The surface that the binder covered was the exposed edge of a β-sheet, with a short helix at one side and a loop rich in backbone hydrogen-bonding groups at the other. It belonged to a grass protein from the PACMAD clade, annotated as a retrovirus-related Pol polyprotein from transposon TNT 1-94-like beta-barrel domain-containing protein. Every structure and outcome described here reflects a computational model's view of the interface rather than a laboratory measurement.

The target sequence was: MPLPISYSEPKSSSTSTGASSNSSGNIGRAVWFIATRASNHMTGDLSLISDLVPLSNKVVEEGDGEGMQVCGKGSVNTETVVLPDVWYVPGLAVNLVSVGQLTDDPDLIVGFGGGACRINKASDGSVIGRARLRSDKRYEVDFLKFS

The starting design, a minibinder of 65 residues, was: FRILRLRRVGKNIHIVTVDIFGEIWKFIREFRVDSDDEDYGINEEDRRRVFRFFRRAIRRFLRRR

Folding the sequences together gives this model.
């Protein structure tokens, strides 16, 4: 199943070490970004995954046609981010929240406006997550508690 | 608020562009329709159902800002 994944900085842009876009000075808290073109939630940081189930023969395709191996999946349960079915992709430099995977739940609505992203339950309007637009044009998640 | 545009992306995903007091928002939500055309092709009945569905959710969203 080919999955379109888009990085803001393709690895094929050569000698640039992947820009770690984690907040400067925020050591110890993983940074997640909203990804509108990712088919699944993903992380390259195995320490964030609990209950890892190995996967094989699954590849996430980058925009230049090179793929990254999906080596497993599991849950993420941190203080600020709780997500099920997150793919472990070794070599991935960022942590991604898939809008597509979120909206597989028909009770979720994702809104973008005013430099903000909010994830709400459509049935009662309750907020389950928020993200803010950074100067590099990526939406950094403040919190997201999917249940 | 005023709905400016409705667009279907993929099979069941819709994006509604909304003007909220001069600020443009985009809302994304799943809603099942029978149309096959990913860019256009939501029939008028389904279009009305999608509008009603989004309008209620956006009102709730605005109360919880």

The binder's third strand paired with the sheet edge, its Lys26 and Ile28 making backbone hydrogen bonds to target Phe112 and Val110. Its helix lay across target Ile109, Arg118 and Asn120 and reached the loop that includes Ala122 to Gly125.

In the first trial, Arg60Thr lowered the binder's predicted potency. From the helix, arginine had hydrogen-bonded to the backbone of target Ala122 and Ser123 and rested against Ser123 and Asp124. Threonine engaged only Ala122, so its shorter reach probably weakened the hold on this loop. New contacts from binder Arg29 to target Thr103 and Asp105 did not compensate, and the starting design was retained.

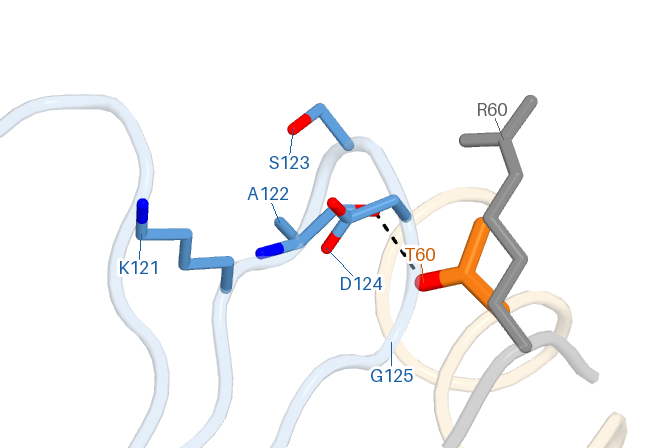
Arg60Thr beside target residues Lys121 to Gly125, with the old side chain in gray, the new one in orange and the target's residues in blue. These views use one predicted model apiece and draw its polar contacts as dashes; a bond that most other predictions lack is treated as absent in the text.

Ala57Ile, one helical turn away, pushed predicted binding sharply downward. Alanine had sat against target Ala122, whereas the variant could not be placed reliably on the target. Isoleucine branches at its β-carbon, and bulk so close to the helix backbone may have fitted poorly. The replacement was dropped.

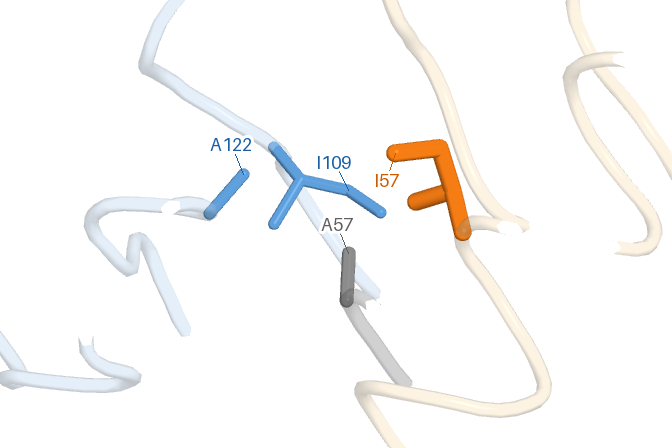
Ala57Ile with target Ile109 and Ala122.

Under Trp25Asn, the modelled affinity fell steeply, and tryptophan stayed. Its indole had extended from the third strand over target Gly111, Phe112 and Gly113, where the glycines leave a flat, open surface. A short, neutral amide presumably offered little in exchange, although there was no dependable model of the complex in which to check this.

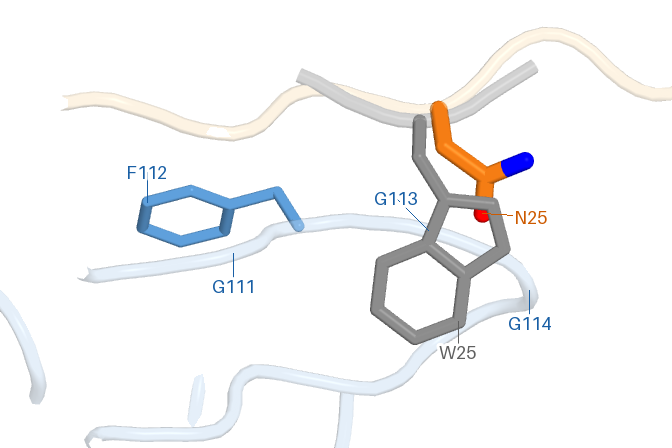
Trp25Asn, laid onto the earlier design's pose, with target residues Gly111 to Gly114.

For Glu30Asn, the prediction was that binding improved. Glutamate, further along the third strand, had merely leaned on target Pro106, while asparagine formed a hydrogen bond to the backbone of target Thr103. An amide can donate to a backbone carbonyl and a carboxylate cannot, which probably suited the end of the target's helix. This variant became the best design so far.

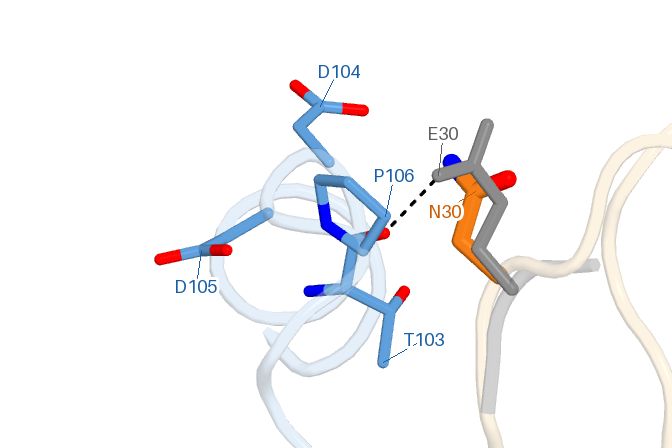
Glu30Asn with target residues Thr103 to Pro106.

Glu23Gln and Phe27Val, both in the third strand, together left predicted potency about the same. Glutamine only grazed target Gly114, where glutamate had packed. Valine kept the phenylalanine's contact with target Ile109 but not with Gly111, and binder Phe54 lost touch with Ile109. New contacts from binder Lys11 to target Gly100, Thr103 and Asp104 may have offset these losses. Neither replacement was kept.

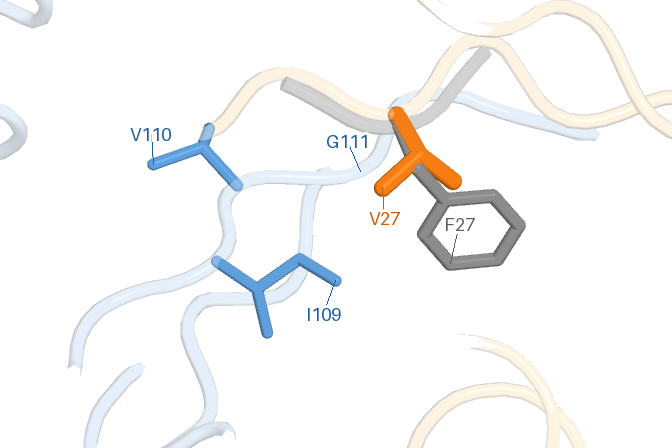
Phe27Val with target Ile109, Val110 and Gly111.

Ala57Phe pushed computed binding upward and was carried forward. Where alanine had touched only target Ala122, the ring spread across Ile109, Asn120 and Ala122. Binder Trp25 also gained contact with target Arg118, although binder Arg60 loosened its hold on the target loop. The site evidently had room for a large residue, which suggested that isoleucine's difficulty had been shape: phenylalanine is flat and carries its bulk further from the backbone.

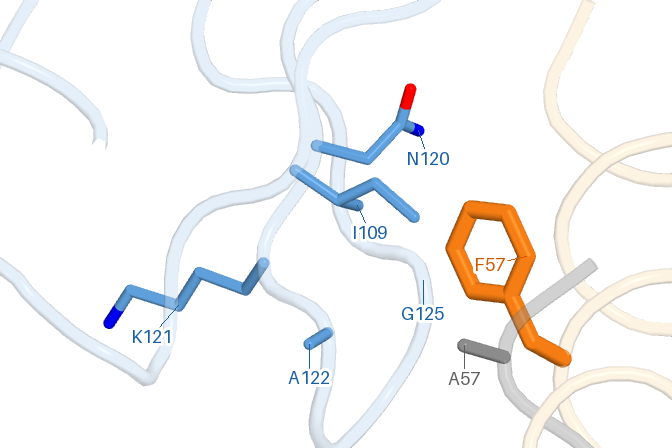
Ala57Phe with target Ile109, Asn120, Lys121, Ala122 and Gly125.

Under the helix replacements Arg60Val and Arg64Lys, the expected affinity hardly moved. The arginines' hydrogen bonds to the backbone of target Ser123 and Asp124 gave way to simple packing, valine against Gly125 and lysine against Gly125 and Ser126. Binder Phe61 also lost contact with target Asn120. With Phe57 now in the binder, those bonds appeared dispensable, but the pair was not adopted.

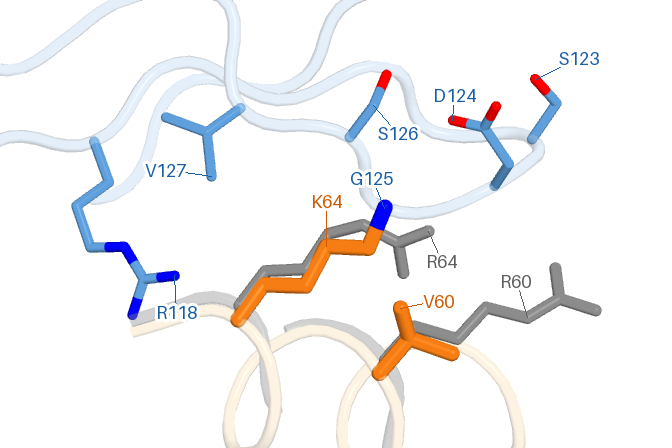
Arg60Val and Arg64Lys with target Arg118 and residues Ser123 to Val127.

The result for Phe27Ile was that predicted binding deteriorated, so phenylalanine remained. Its ring had covered target Ile109 and Gly111, which isoleucine only brushed. Binder Arg29, Phe54 and Phe61 also lost their respective contacts with target Ala122, Ile109 and Asn120, suggesting a general loosening. The contacts did not settle why the similar valine had been tolerated, though that variant had a second replacement and gained contacts elsewhere.

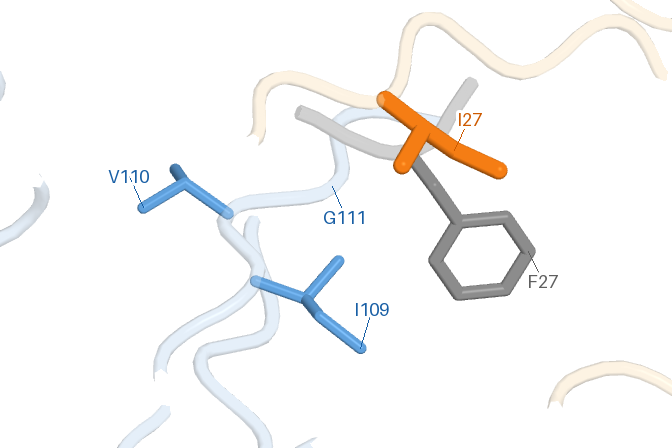
Phe27Ile with target Ile109, Val110 and Gly111.

Phe27Gly with Asn30Ile rendered the binder far less potent in the prediction, and no credible bound arrangement emerged. Glycine removed the side chain that had covered target Ile109 and Gly111, and it also tends to destabilize strands. Isoleucine could not reproduce the asparagine's hydrogen bond to target Thr103. Either change or both could have been responsible, and both were discarded.

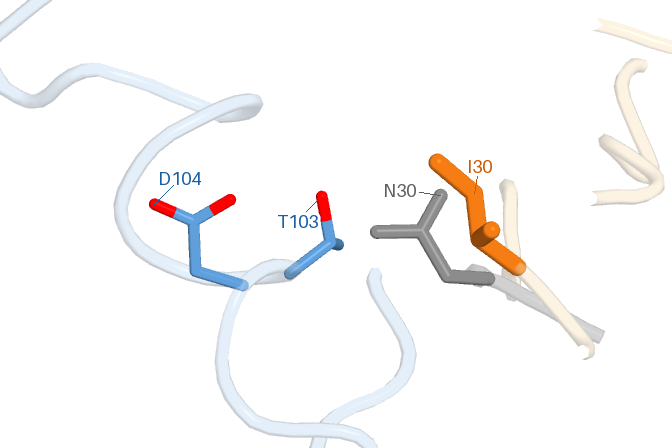
Asn30Ile, laid onto the earlier design's pose, with target Thr103 and Asp104.

Together, Arg29Leu and Arg64His moved modelled binding upward, giving a new best design so far. In the strand, leucine gave up the arginine's contacts with target Pro106 and Ala122 but remained against Ile109, a natural hydrophobic partner. In the helix, histidine bonded to the backbone of target Gly125 in place of Asp124. Binder Asn30 gained a hydrogen bond to the backbone of target Asp104 and binder Ile28 settled against Thr103, while binder Phe54 and Phe61 each gave up an interaction. The benefit could not be assigned to either replacement alone.

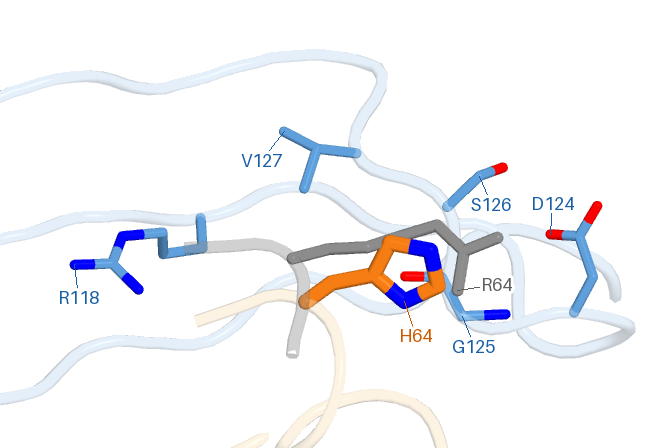
Arg64His with target Arg118 and residues Asp124 to Val127.

Under Tyr40Phe, the computed affinity stayed about level. Removing the hydroxyl from this binder loop residue abolished its hydrogen bond to target Glu9, and the ring found no lasting contact. The bond was probably worth little, as is common where water competes for both partners. Tyrosine was retained.

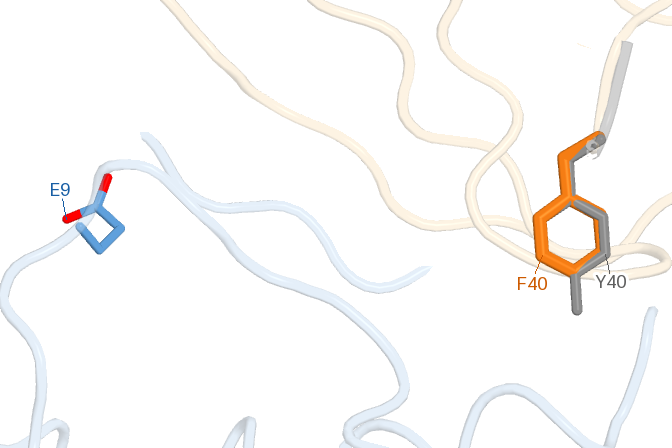
Tyr40Phe with target Glu9.

For Lys11His combined with Glu23Thr, predicted binding deteriorated greatly, and the pair was rejected. Neither residue at binder loop position 11 held a steady contact, while threonine only skimmed target Gly113 and Gly114, giving up glutamate's packing on the latter. Binder Ile28 lost contact with target Thr103 and Phe112, and binder Asn30 with target Pro106, although binder Asn12 gained a bond to Thr103. The paired strand seemed less well seated, but the responsible replacement was not isolated.

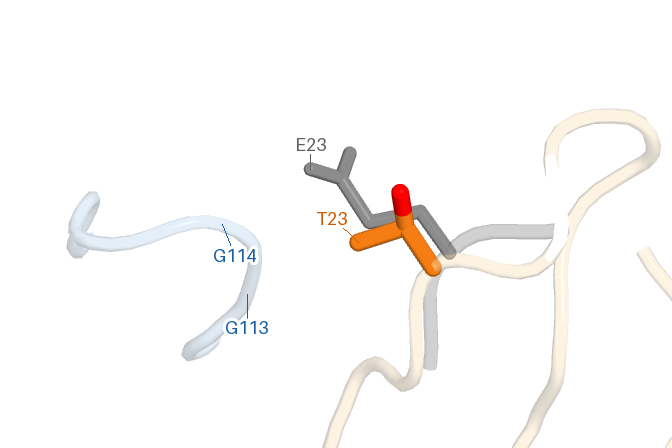
Glu23Thr with target Gly113 and Gly114.

Phe27Glu with His64Trp greatly reduced the binder's expected potency and left its position on the target uncertain. Glutamate put a charge where a ring had covered the nonpolar target Ile109, and tryptophan may have been too large for the histidine's place beside target Gly125 and Ser126. The two effects could not be separated, and neither replacement was carried forward.

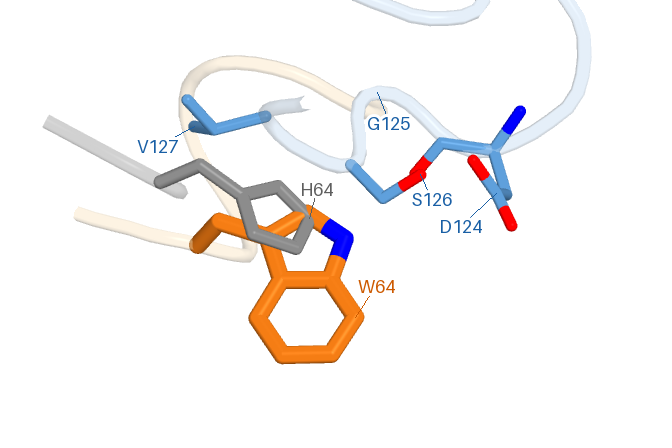
His64Trp, laid onto the earlier design's pose, with target residues Asp124 to Val127.

Trp25Arg drove predicted binding far downward and was set aside. The indole's packing on target Gly111, Phe112, Gly113 and Arg118 disappeared, and the new positive charge lay close to Arg118. Repulsion probably compounded the loss of buried surface.

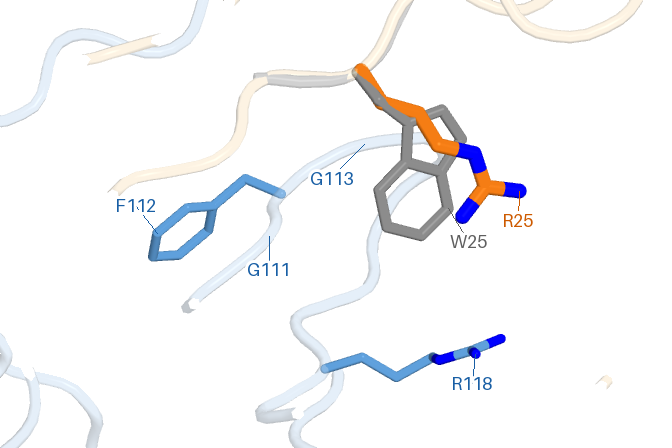
Trp25Arg with target Gly111, Phe112, Gly113 and Arg118.

Under Trp25Asn, now made on the best design so far, the modelled affinity again dropped steeply. As before, no reliable complex was obtained. The replacements accumulated elsewhere apparently could not make up for uncovering the target's glycine-rich strand, and tryptophan was kept.

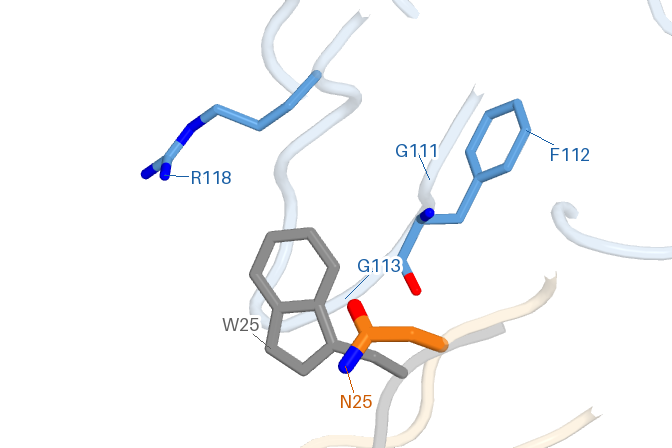
Trp25Asn, laid onto the earlier design's pose, with target Gly111, Phe112, Gly113 and Arg118.

With Trp25Glu, predicted binding held roughly steady. Of the tryptophan's contacts, glutamate retained only target Gly113, while binder Glu23 exchanged its packing on target Gly114 for a hydrogen bond to that residue's backbone. Attraction to the nearby target Arg118 may have repaid the lost packing, which would fit the poor showing of arginine and asparagine, although no salt bridge was seen. The best design so far was unchanged.

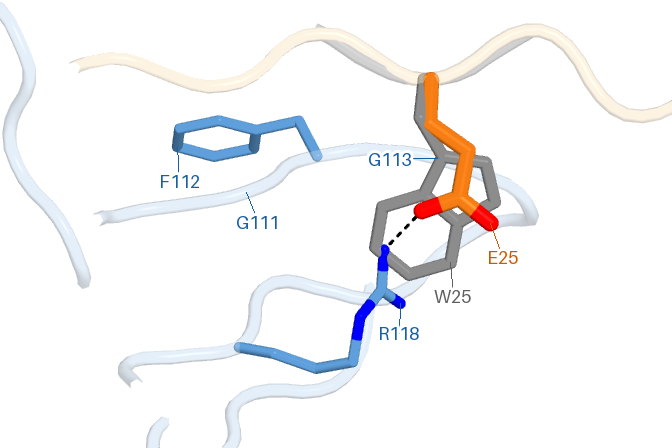
Trp25Glu with target Gly111, Phe112, Gly113 and Arg118.

Trp25Ser made the binder's computed potency much lower and was discarded. Serine scarcely reached target Phe112 and Gly113, and binder Asn30 lost its bond to target Asp104. Binder Glu23 made the same new bond to target Gly114 as in the preceding trial, so that bond alone was evidently insufficient. Serine seemed to fall short because it supplied neither a broad surface nor a negative charge.

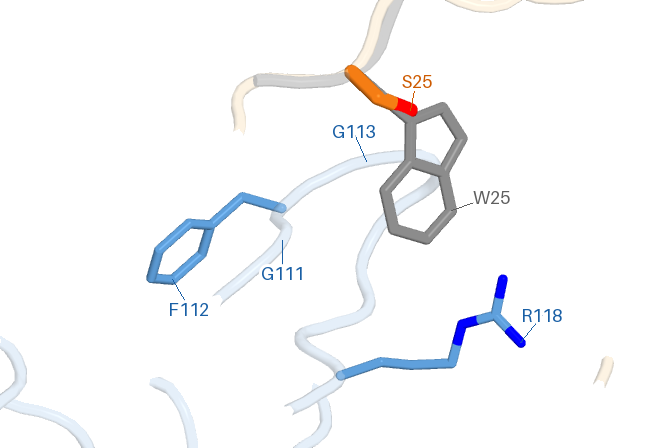
Trp25Ser with target Gly111, Phe112, Gly113 and Arg118.

Arg60Thr, repeated on the best design so far, shifted predicted binding in neither direction and was not adopted. Threonine lost the arginine's hydrogen bond and packing with target Ser123 but still touched Asp124. The same replacement had been costly in the starting design, so the intervening changes, perhaps binder Phe57 and His64 on either side, appeared to have eased the reliance on arginine.

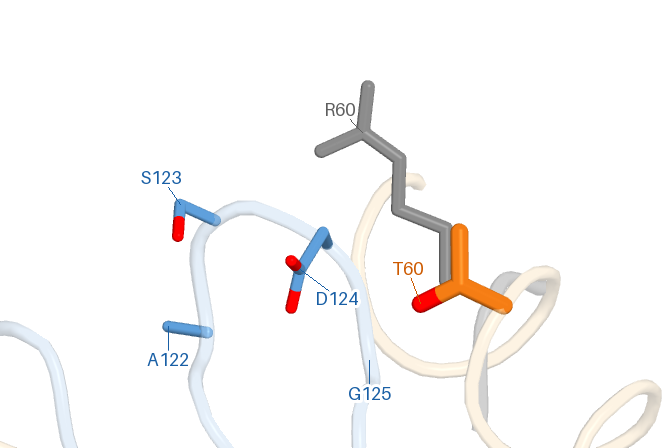
Arg60Thr with target residues Ala122 to Gly125.

Under Arg60His, the expected affinity was essentially unmoved, and arginine stayed. Histidine likewise released target Ser123 while resting against Asp124, which supported the inference that the bond to Ser123 contributed little in this setting.

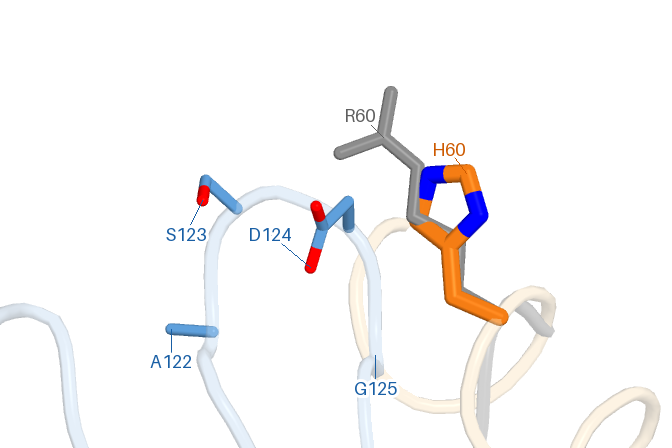
Arg60His with target residues Ala122 to Gly125.

The best design overall carried Arg29Leu, Glu30Asn, Ala57Phe and Arg64His. It ranked far above the start in predicted binding, and its interface was modelled with confidence.

Its sequence was: FRILRLRRVGKNIHIVTVDIFGEIWKFILNFRVDSDDEDYGINEEDRRRVFRFFRRFIRRFLRHR

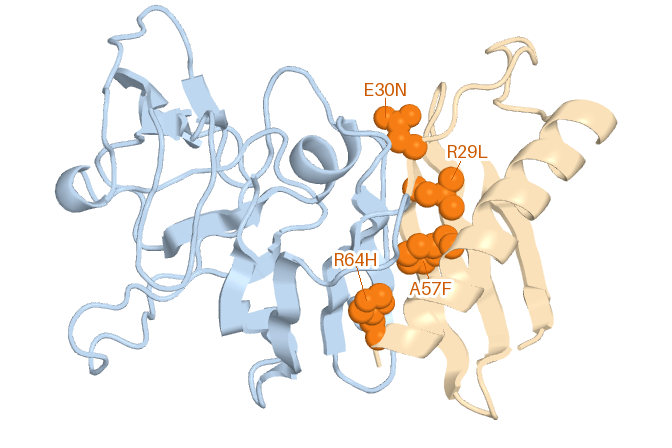
The whole final complex, with the target in pale blue, the binder in pale orange and the side chains that differ from the start as orange spheres.

The predictions favored a binder that paired a strand with target Val110 and Phe112, through the backbone of its positions 28 and 26, and surrounded target Ile109 with nonpolar side chains, here Phe27, Leu29, Phe53 and Phe57. Phenylalanine did better than isoleucine at both 27 and 57, although valine was tolerated at 27 alongside Glu23Gln. Binder position 25 was served either by tryptophan, lying over the target's glycines, or by glutamate, which plausibly complemented target Arg118. At position 30, the favored residue was a neutral amide able to bond to the backbone of target Thr103 and Asp104. Binder Leu29 and His64 were favored as a pair, whereas the hydroxyl of Tyr40 and, in the improved designs, the arginine at 60 mattered little.

The predictions argued against a positive charge or a small neutral polar residue at binder position 25, and against isoleucine at 27 or 57. Glycine or glutamate at 27, isoleucine at 30, tryptophan at 64, histidine at 11 and threonine at 23 also called for caution, although each was seen only in a double replacement.